User: The target is the 4-vinyl reductase 4VR domain-containing protein from a Thermoprotei archaeon, and the binder is a 71-residue minibinder.
Target sequence: MKTWEINRAGYRVTDYWAKASGLKGGDLAIVAFEAVKEFNWISDYEIVKFDLAKPDIMFRVWDLMDCTPFRGKEKKTTSHYFRGIVSGFISKLADKRIVFIETKCIAKGDPYCEFRTERTL
Starting binder sequence: DEKDEMKKFFIFDLKKYEKSEKKLEKKLKKILKKNGINGGDDDGTEKFLKYLVKVMKVTFRFLIYLVIMDD

Predicted structure:
Amino acid sequence: MKTWEINRAGYRVTDYWAKASGLKGGDLAIVAFEAVKEFNWISDYEIVKFDLAKPDIMFRVWDLMDCTPFRGKEKKTTSHYFRGIVSGFISKLADKRIVFIETKCIAKGDPYCEFRTERTL
Amino acid sequence: DEKDEMKKFFIFDLKKYEKSEKKLEKKLKKILKKNGINGGDDDGTEKFLKYLVKVMKVTFRFLIYLVIMDD
């Protein structure tokens, strides 16, 4: 839908944060997840895997705003906006195109939403 | 319809924005100190932290508006 445009916005926001803060890589990623948490887009997060070079990134978030209204009500994932934003964000950090898939979703009844980098084309 | 319910959730959580600002400042300070960024004395460091939090607030509002304006 508008995932492509929101992806670009995530990328540009990340670039601005990097320039304003001087942070990069994993530390900038932690700042972003903490901001998402403190601004109530999620209630908590867990970074399970964080390898920008391979790439291989896997993380979990609880009570994701995109999905909370749909908790347990859907047969498919509902994290379209967040997935686009985080893909753009991580693509800027890695300096390469990174796409996430949602492997678990509270909309489907899972206890958290889980995202992992999509393997190579 | 599902979009409208999700958008109401975004709007509802905006009112909590100012309460979370101080928590974000605390966490940001810790990460900046770890990286040796603006590790100087009180007034300069505090102004820099408030600036960064303001940048993050503005950019989050921009992202929220993109979501809300989506058809």
Every structure and every binding outcome discussed here is computed, not measured. Up, down or flat: how does the candidate with M56->I and F60->I affect predicted binding?

Expert: Up, according to the predictions, so both mutations carry forward. The two residues sit on the binder's helix 3. M56 packs against the target's W17 and V31, and I56 keeps only W17. F60 touches W17, A35, V36, F39 and W41, and I60 keeps W17, A35 and F39. Fewer contacts yet a better result suggests that compact side chains suit this greasy surface, though the pair doesn't show which mutation matters more.

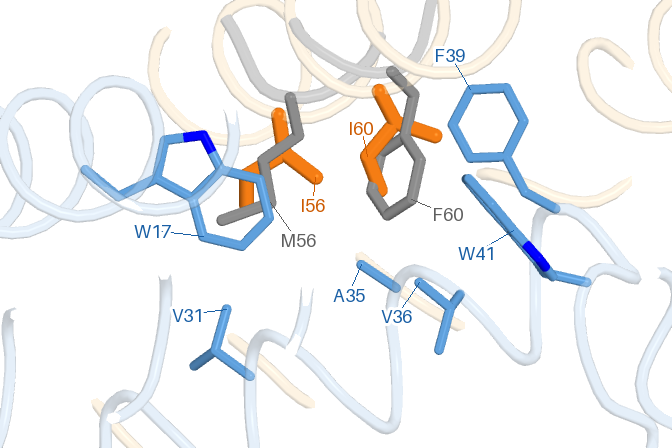
M56->I and F60->I, with the old side chains in gray, the new ones in orange and target residues including W17, V31, F39 and W41 in blue. Dashes in these pictures mark polar contacts in a single prediction; some don't hold up in repeat predictions, and the text doesn't count them.

User: How is predicted binding affected by T59->S, also on helix 3?

Expert: Positively, in the model, and S59 joins the running best. T59 packs on the target's V13 and Y16 and hydrogen-bonds to W17. S59 keeps the hydrogen bond and the V13 contact, gives up Y16 and now packs on W17 as well. Serine is smaller but still has its hydroxyl, which probably lets it sit well here. This mutation was made alone, so the gain is its own.

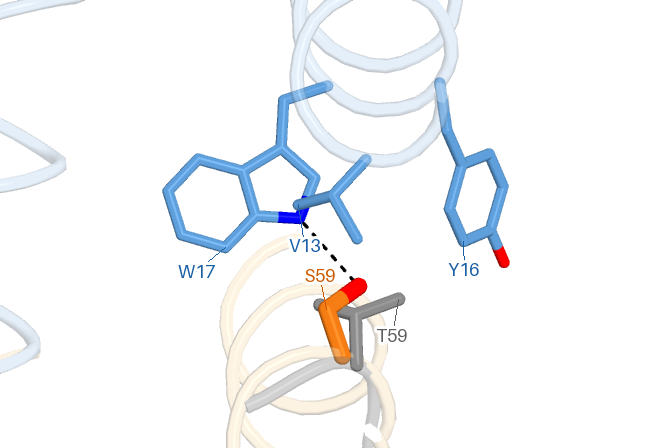
T59->S beside the target's V13, Y16 and W17.

User: Up, down or flat: predicted binding after I60->N?

Expert: Down, by a large predicted margin, so I60 stays. In the running best, I60 lies against the target's W17, A35 and F39. With N60 the modelled complex is too uncertain for its contacts to be read. The likely reason is polarity: asparagine puts an amide where the target offers mostly hydrophobic surface.

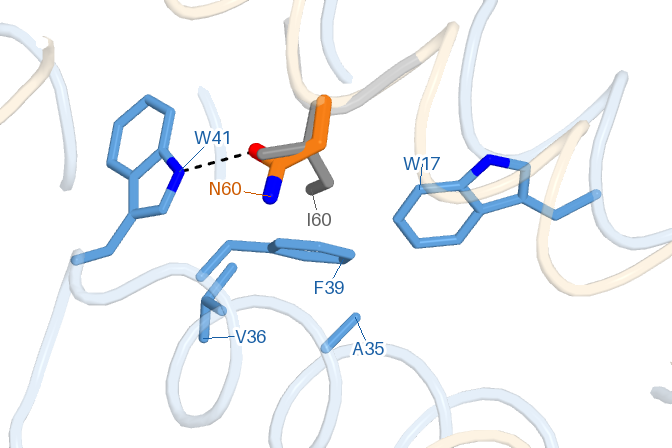
I60->N, with the target's W17, A35, V36, F39 and W41.

User: Up, down or flat: how does the E2->H, L63->F and D70->P candidate affect predicted binding?

Expert: Down, the predictions say, and none of the three is kept. On helix 1, E2 packs on the target's F70 but sits near E74, another negative charge. H2 still reaches F70, adds Y81, and its side chain hydrogen-bonds to the backbone of D66. On helix 3, F63 keeps L63's contacts with A9, V13, W41 and I85 and adds G10. In the end loop, P70 loses D70's hydrogen bond and packing with Y81. That loss may contribute, since proline's side chain can't hydrogen-bond, but the three effects can't be separated.

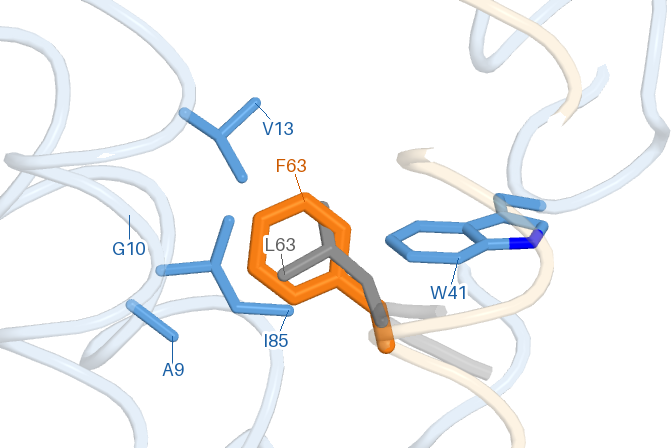
L63->F, near the target's A9, G10, V13, W41 and I85.

User: How is predicted binding affected when S20->G joins L63->F and D70->P?

Expert: Negatively, by the model's estimate, and the running best is unchanged. S20, in the loop after helix 1, packs on the target's E38, while G20 only brushes E38 and F39. F63 again adds G10 to the contacts L63 already makes, and P70 again gives up Y81. Glycine has no side chain to pack with, which may add to the loss, but no single mutation can be blamed.

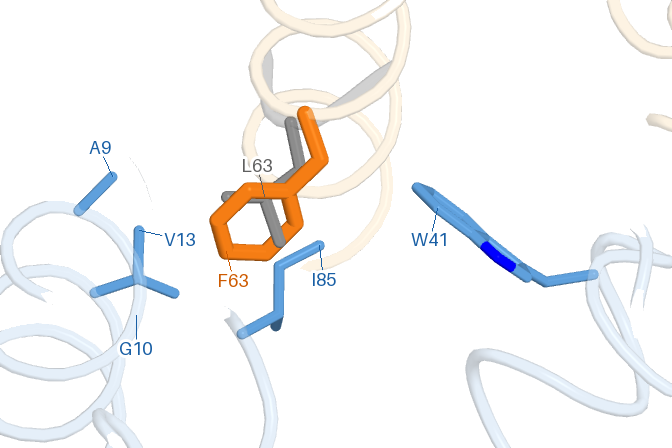
L63->F in the candidate that also carries S20->G and D70->P, with the target's A9, G10, V13, W41 and I85.

User: Up, down or flat: predicted binding after I37->H and I56->V?

Expert: Down, as predicted, so both isoleucines remain. I37, in the loop after helix 2, packs on the target's G22 and L23, and H37 makes no lasting contact. On helix 3, V56 still meets W17, as I56 does. Losing a hydrophobic contact at 37 is the more visible change, and valine's smaller size may also cost something, but the two were made together.

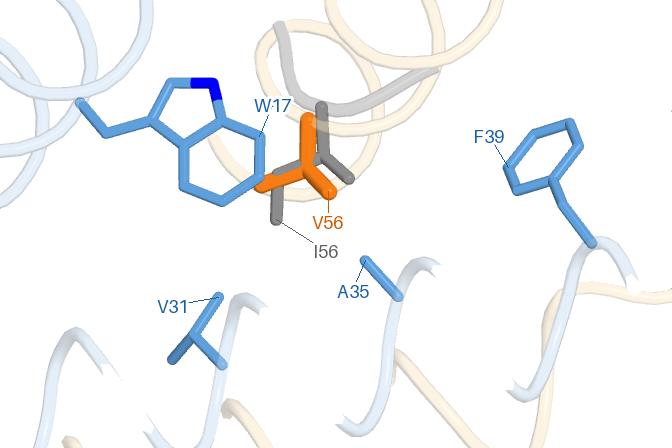
I56->V, with the target's W17, V31, A35 and F39.

User: Up, down or flat: how does the N35->F and I37->L candidate affect predicted binding?

Expert: Down, with a large predicted drop, and neither is adopted. N35, on helix 2, packs on the target's L23 and hydrogen-bonds to D27. F35 packs on D27 and I30 instead. L37 keeps L23 but loses G22. Nearby, the binder's K34 loses its salt bridge with D27, and I31 loses L23 and D27. Phenylalanine can't replace asparagine's hydrogen bond, a plausible part of the loss, though L37 may share in it.

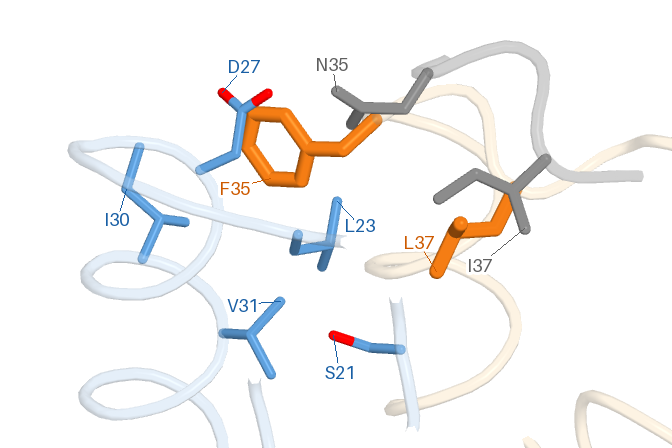
N35->F and I37->L, with the old binder laid onto the new pose and the target's S21, L23, D27, I30 and V31 shown.

User: How is predicted binding affected by K27->Y, L32->K and I37->Y?

Expert: Negatively, and strongly so in the predictions, which leaves the running best in place. On helix 2, Y27 keeps K27's contact with the target's E34 and adds I30. K32 still packs on L23, and its side chain hydrogen-bonds to the backbone of S21. In the loop, Y37 loses I37's contacts with G22 and L23. Tyrosine also removes a positive charge facing E34, which may hurt, but the combination hides each mutation's share.

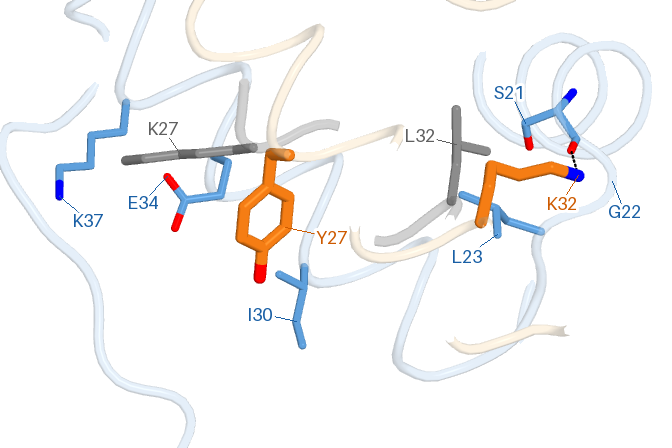
K27->Y and L32->K, near the target's S21, G22, L23, I30, E34 and K37.

User: Up, down or flat: predicted binding after F9->W, F48->M and I64->L?

Expert: Down, the model predicts, and all three are dropped. On helix 1, F9 packs on the target's M65 and P69, but W9 finds no stable partner. On helix 3, M48 swaps F48's contact with S21 for a faint one with A20, and L64 trades W41 for M65. The binder's F10 also loses W41 and M65. Tryptophan may simply be too large for position 9, though the other two changes could matter too.

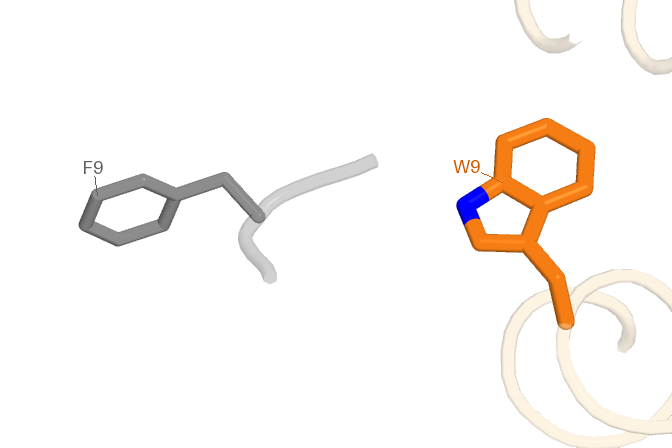
F9->W, with the old binder laid onto the new pose and no target residue close enough to draw.

User: Up, down or flat: how does I31->F on helix 2 affect predicted binding?

Expert: Down, by a wide predicted margin, so I31 stays. I31 packs on the target's L23, D27, I30 and V31, and F31 keeps only I30 and V31. The binder's K34 also loses its salt bridge with D27, while K27 gains one with E38. Phenylalanine is probably too bulky for this spot, and since the mutation stands alone, the drop belongs to it.

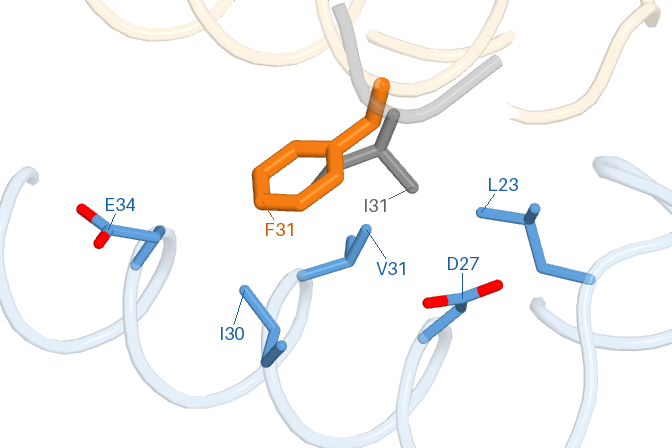
I31->F, with the target's L23, D27, I30, V31 and E34.

User: How is predicted binding affected by D4->E on helix 1?

Expert: It isn't, really, as far as the predictions show, and D4 is retained. Neither D4 nor E4 has a steady contact with the target. The two side chains carry the same charge and differ little in length, so a flat result is what one would expect.

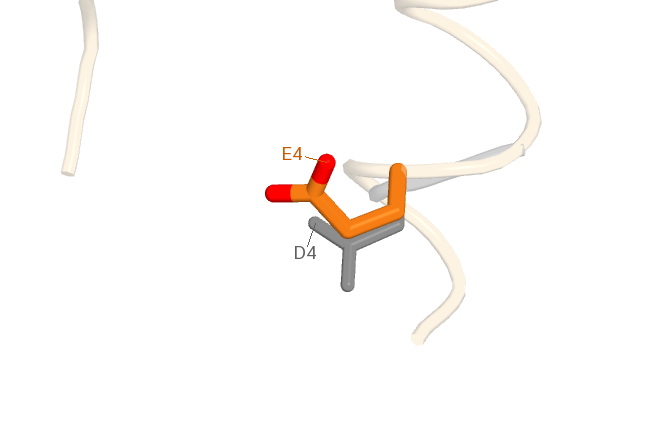
D4->E, with no target residue close enough to draw.

User: Up, down or flat: predicted binding after F10->S, L32->I and L63->I?

Expert: Down, heavily, in the predictions, and the running best keeps its residues. On helix 1, F10 packs on the target's W41 and M65, and S10 holds neither. On helix 2, I32 keeps L32's contact with L23. On helix 3, I63 keeps V13, W41 and I85 but loses A9. Small, polar serine probably suits the hydrophobic patch at position 10 poorly, but the mutations were not tested apart.

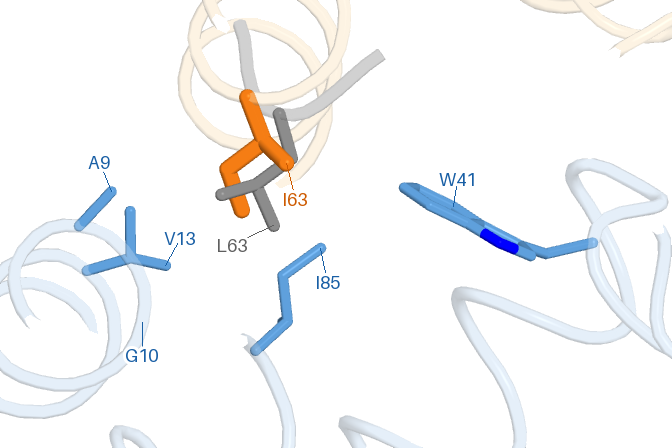
L63->I, with the target's A9, G10, V13, W41 and I85.

User: Up, down or flat: how does the I56->W and L63->F candidate affect predicted binding?

Expert: Down, with a large predicted loss, so neither is kept. In the running best, I56 packs on the target's W17, and L63 on A9, V13, W41 and I85. The candidate's modelled complex is too uncertain to say what W56 or F63 touches. Both replacements are bulkier, so crowding on helix 3 is a reasonable guess.

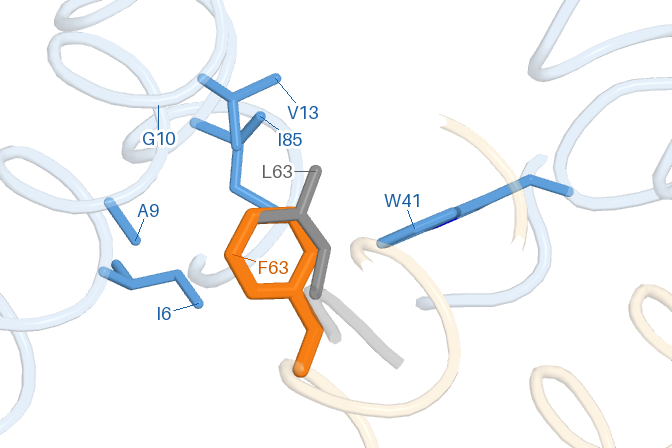
L63->F, laid onto the earlier design's pose near the target's I6, A9, G10, V13, W41 and I85.

User: How is predicted binding affected by E21->S and I56->L?

Expert: Negatively, the model suggests, and both are set aside. In the loop, E21 makes only slight contact with the target's E38, whereas S21 hydrogen-bonds to it through its own backbone. On helix 3, L56 keeps I56's contact with W17 and adds V31. Those contacts look no poorer than before, so they don't explain the drop.

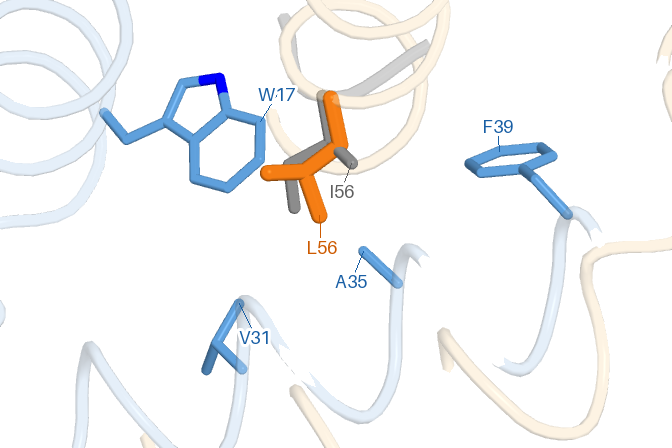
I56->L, with the target's W17, V31, A35 and F39.

User: Up, down or flat: predicted binding after E2->K and K34->S?

Expert: Flat, by prediction, so E2 and K34 stay. On helix 1, K2 keeps E2's contact with the target's F70 and turns the like-charge clash with E74 into a salt bridge. On helix 2, S34 loses K34's salt bridge with D27. One charge pair gained and one lost may roughly cancel, though the pair can't prove it.

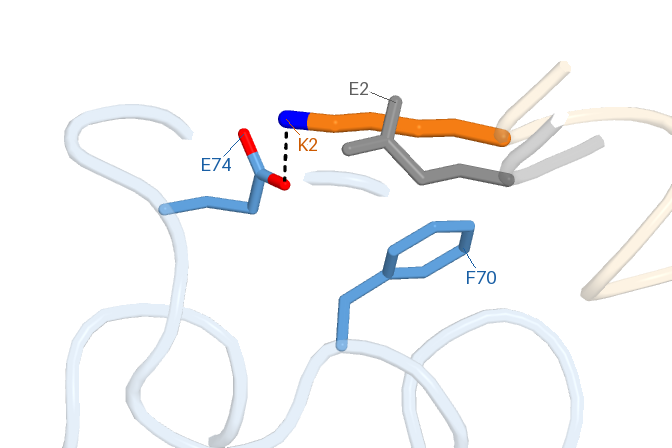
E2->K, beside the target's F70 and E74.

User: Up, down or flat: how does the E2->R, F10->A and D13->Q candidate, all on helix 1, affect predicted binding?

Expert: Up, by a large predicted margin, and all three carry forward. R2 still packs on the target's F70 and forms a salt bridge with E74, which E2 repelled. A10 keeps M65 but gives up W41. D13 only grazes its neighbors, while Q13 packs on N40 and hydrogen-bonds to it through both side chain and backbone. Better-matched charge at position 2 probably helps, but the gain belongs to the trio.

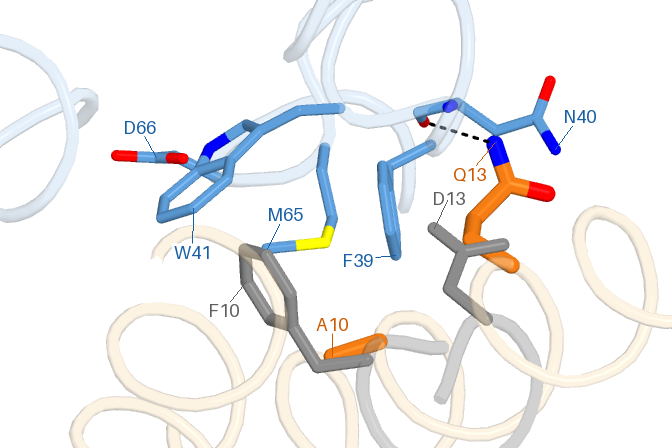
F10->A and D13->Q, near the target's F39, N40, W41, M65 and D66.

User: Which design is the overall best, and what is its sequence?

Expert: It is this latest candidate, with M56->I, F60->I, T59->S, E2->R, F10->A and D13->Q together. It is predicted to bind far better than the starting design.
Final binder sequence: DRKDEMKKFAIFQLKKYEKSEKKLEKKLKKILKKNGINGGDDDGTEKFLKYLVKVIKVSIRFLIYLVIMDD

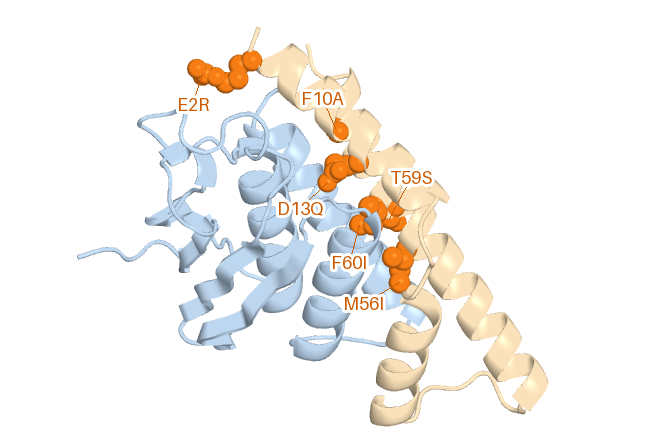
The whole final complex, with the target in pale blue, the binder in pale orange and the side chains that differ from the start as orange spheres.

User: So what does this target want from a binder?

Expert: The predictions favor a hydrophobic helix 3 with compact side chains. I60 faces the target's W17, A35 and F39, and asparagine there is strongly disfavored. At 56, isoleucine is in the best design, while candidates with valine, leucine or tryptophan all fall, each alongside another mutation. Leucine at 63 looks safest, since every candidate with phenylalanine or isoleucine there does worse, again in company. S59 is small and keeps a hydrogen bond to W17.

On helix 2, I31 should stay, because phenylalanine alone costs a lot. N35 and K34 both engage D27, and K27 pairs with E34. Replacing I37, which packs on G22 and L23, appears only in losing combinations.

On helix 1, a positive charge at 2 suits E74, with arginine in the best design. Alanine at 10 and glutamine at 13 come with that gain, but their separate worth is unknown. F9 and D70 are best left alone, since tryptophan and proline there appear only in weaker candidates. Overall, the predictions advise against added bulk at tight hydrophobic contacts, polar groups facing W17 and F39, and negative charge near E74.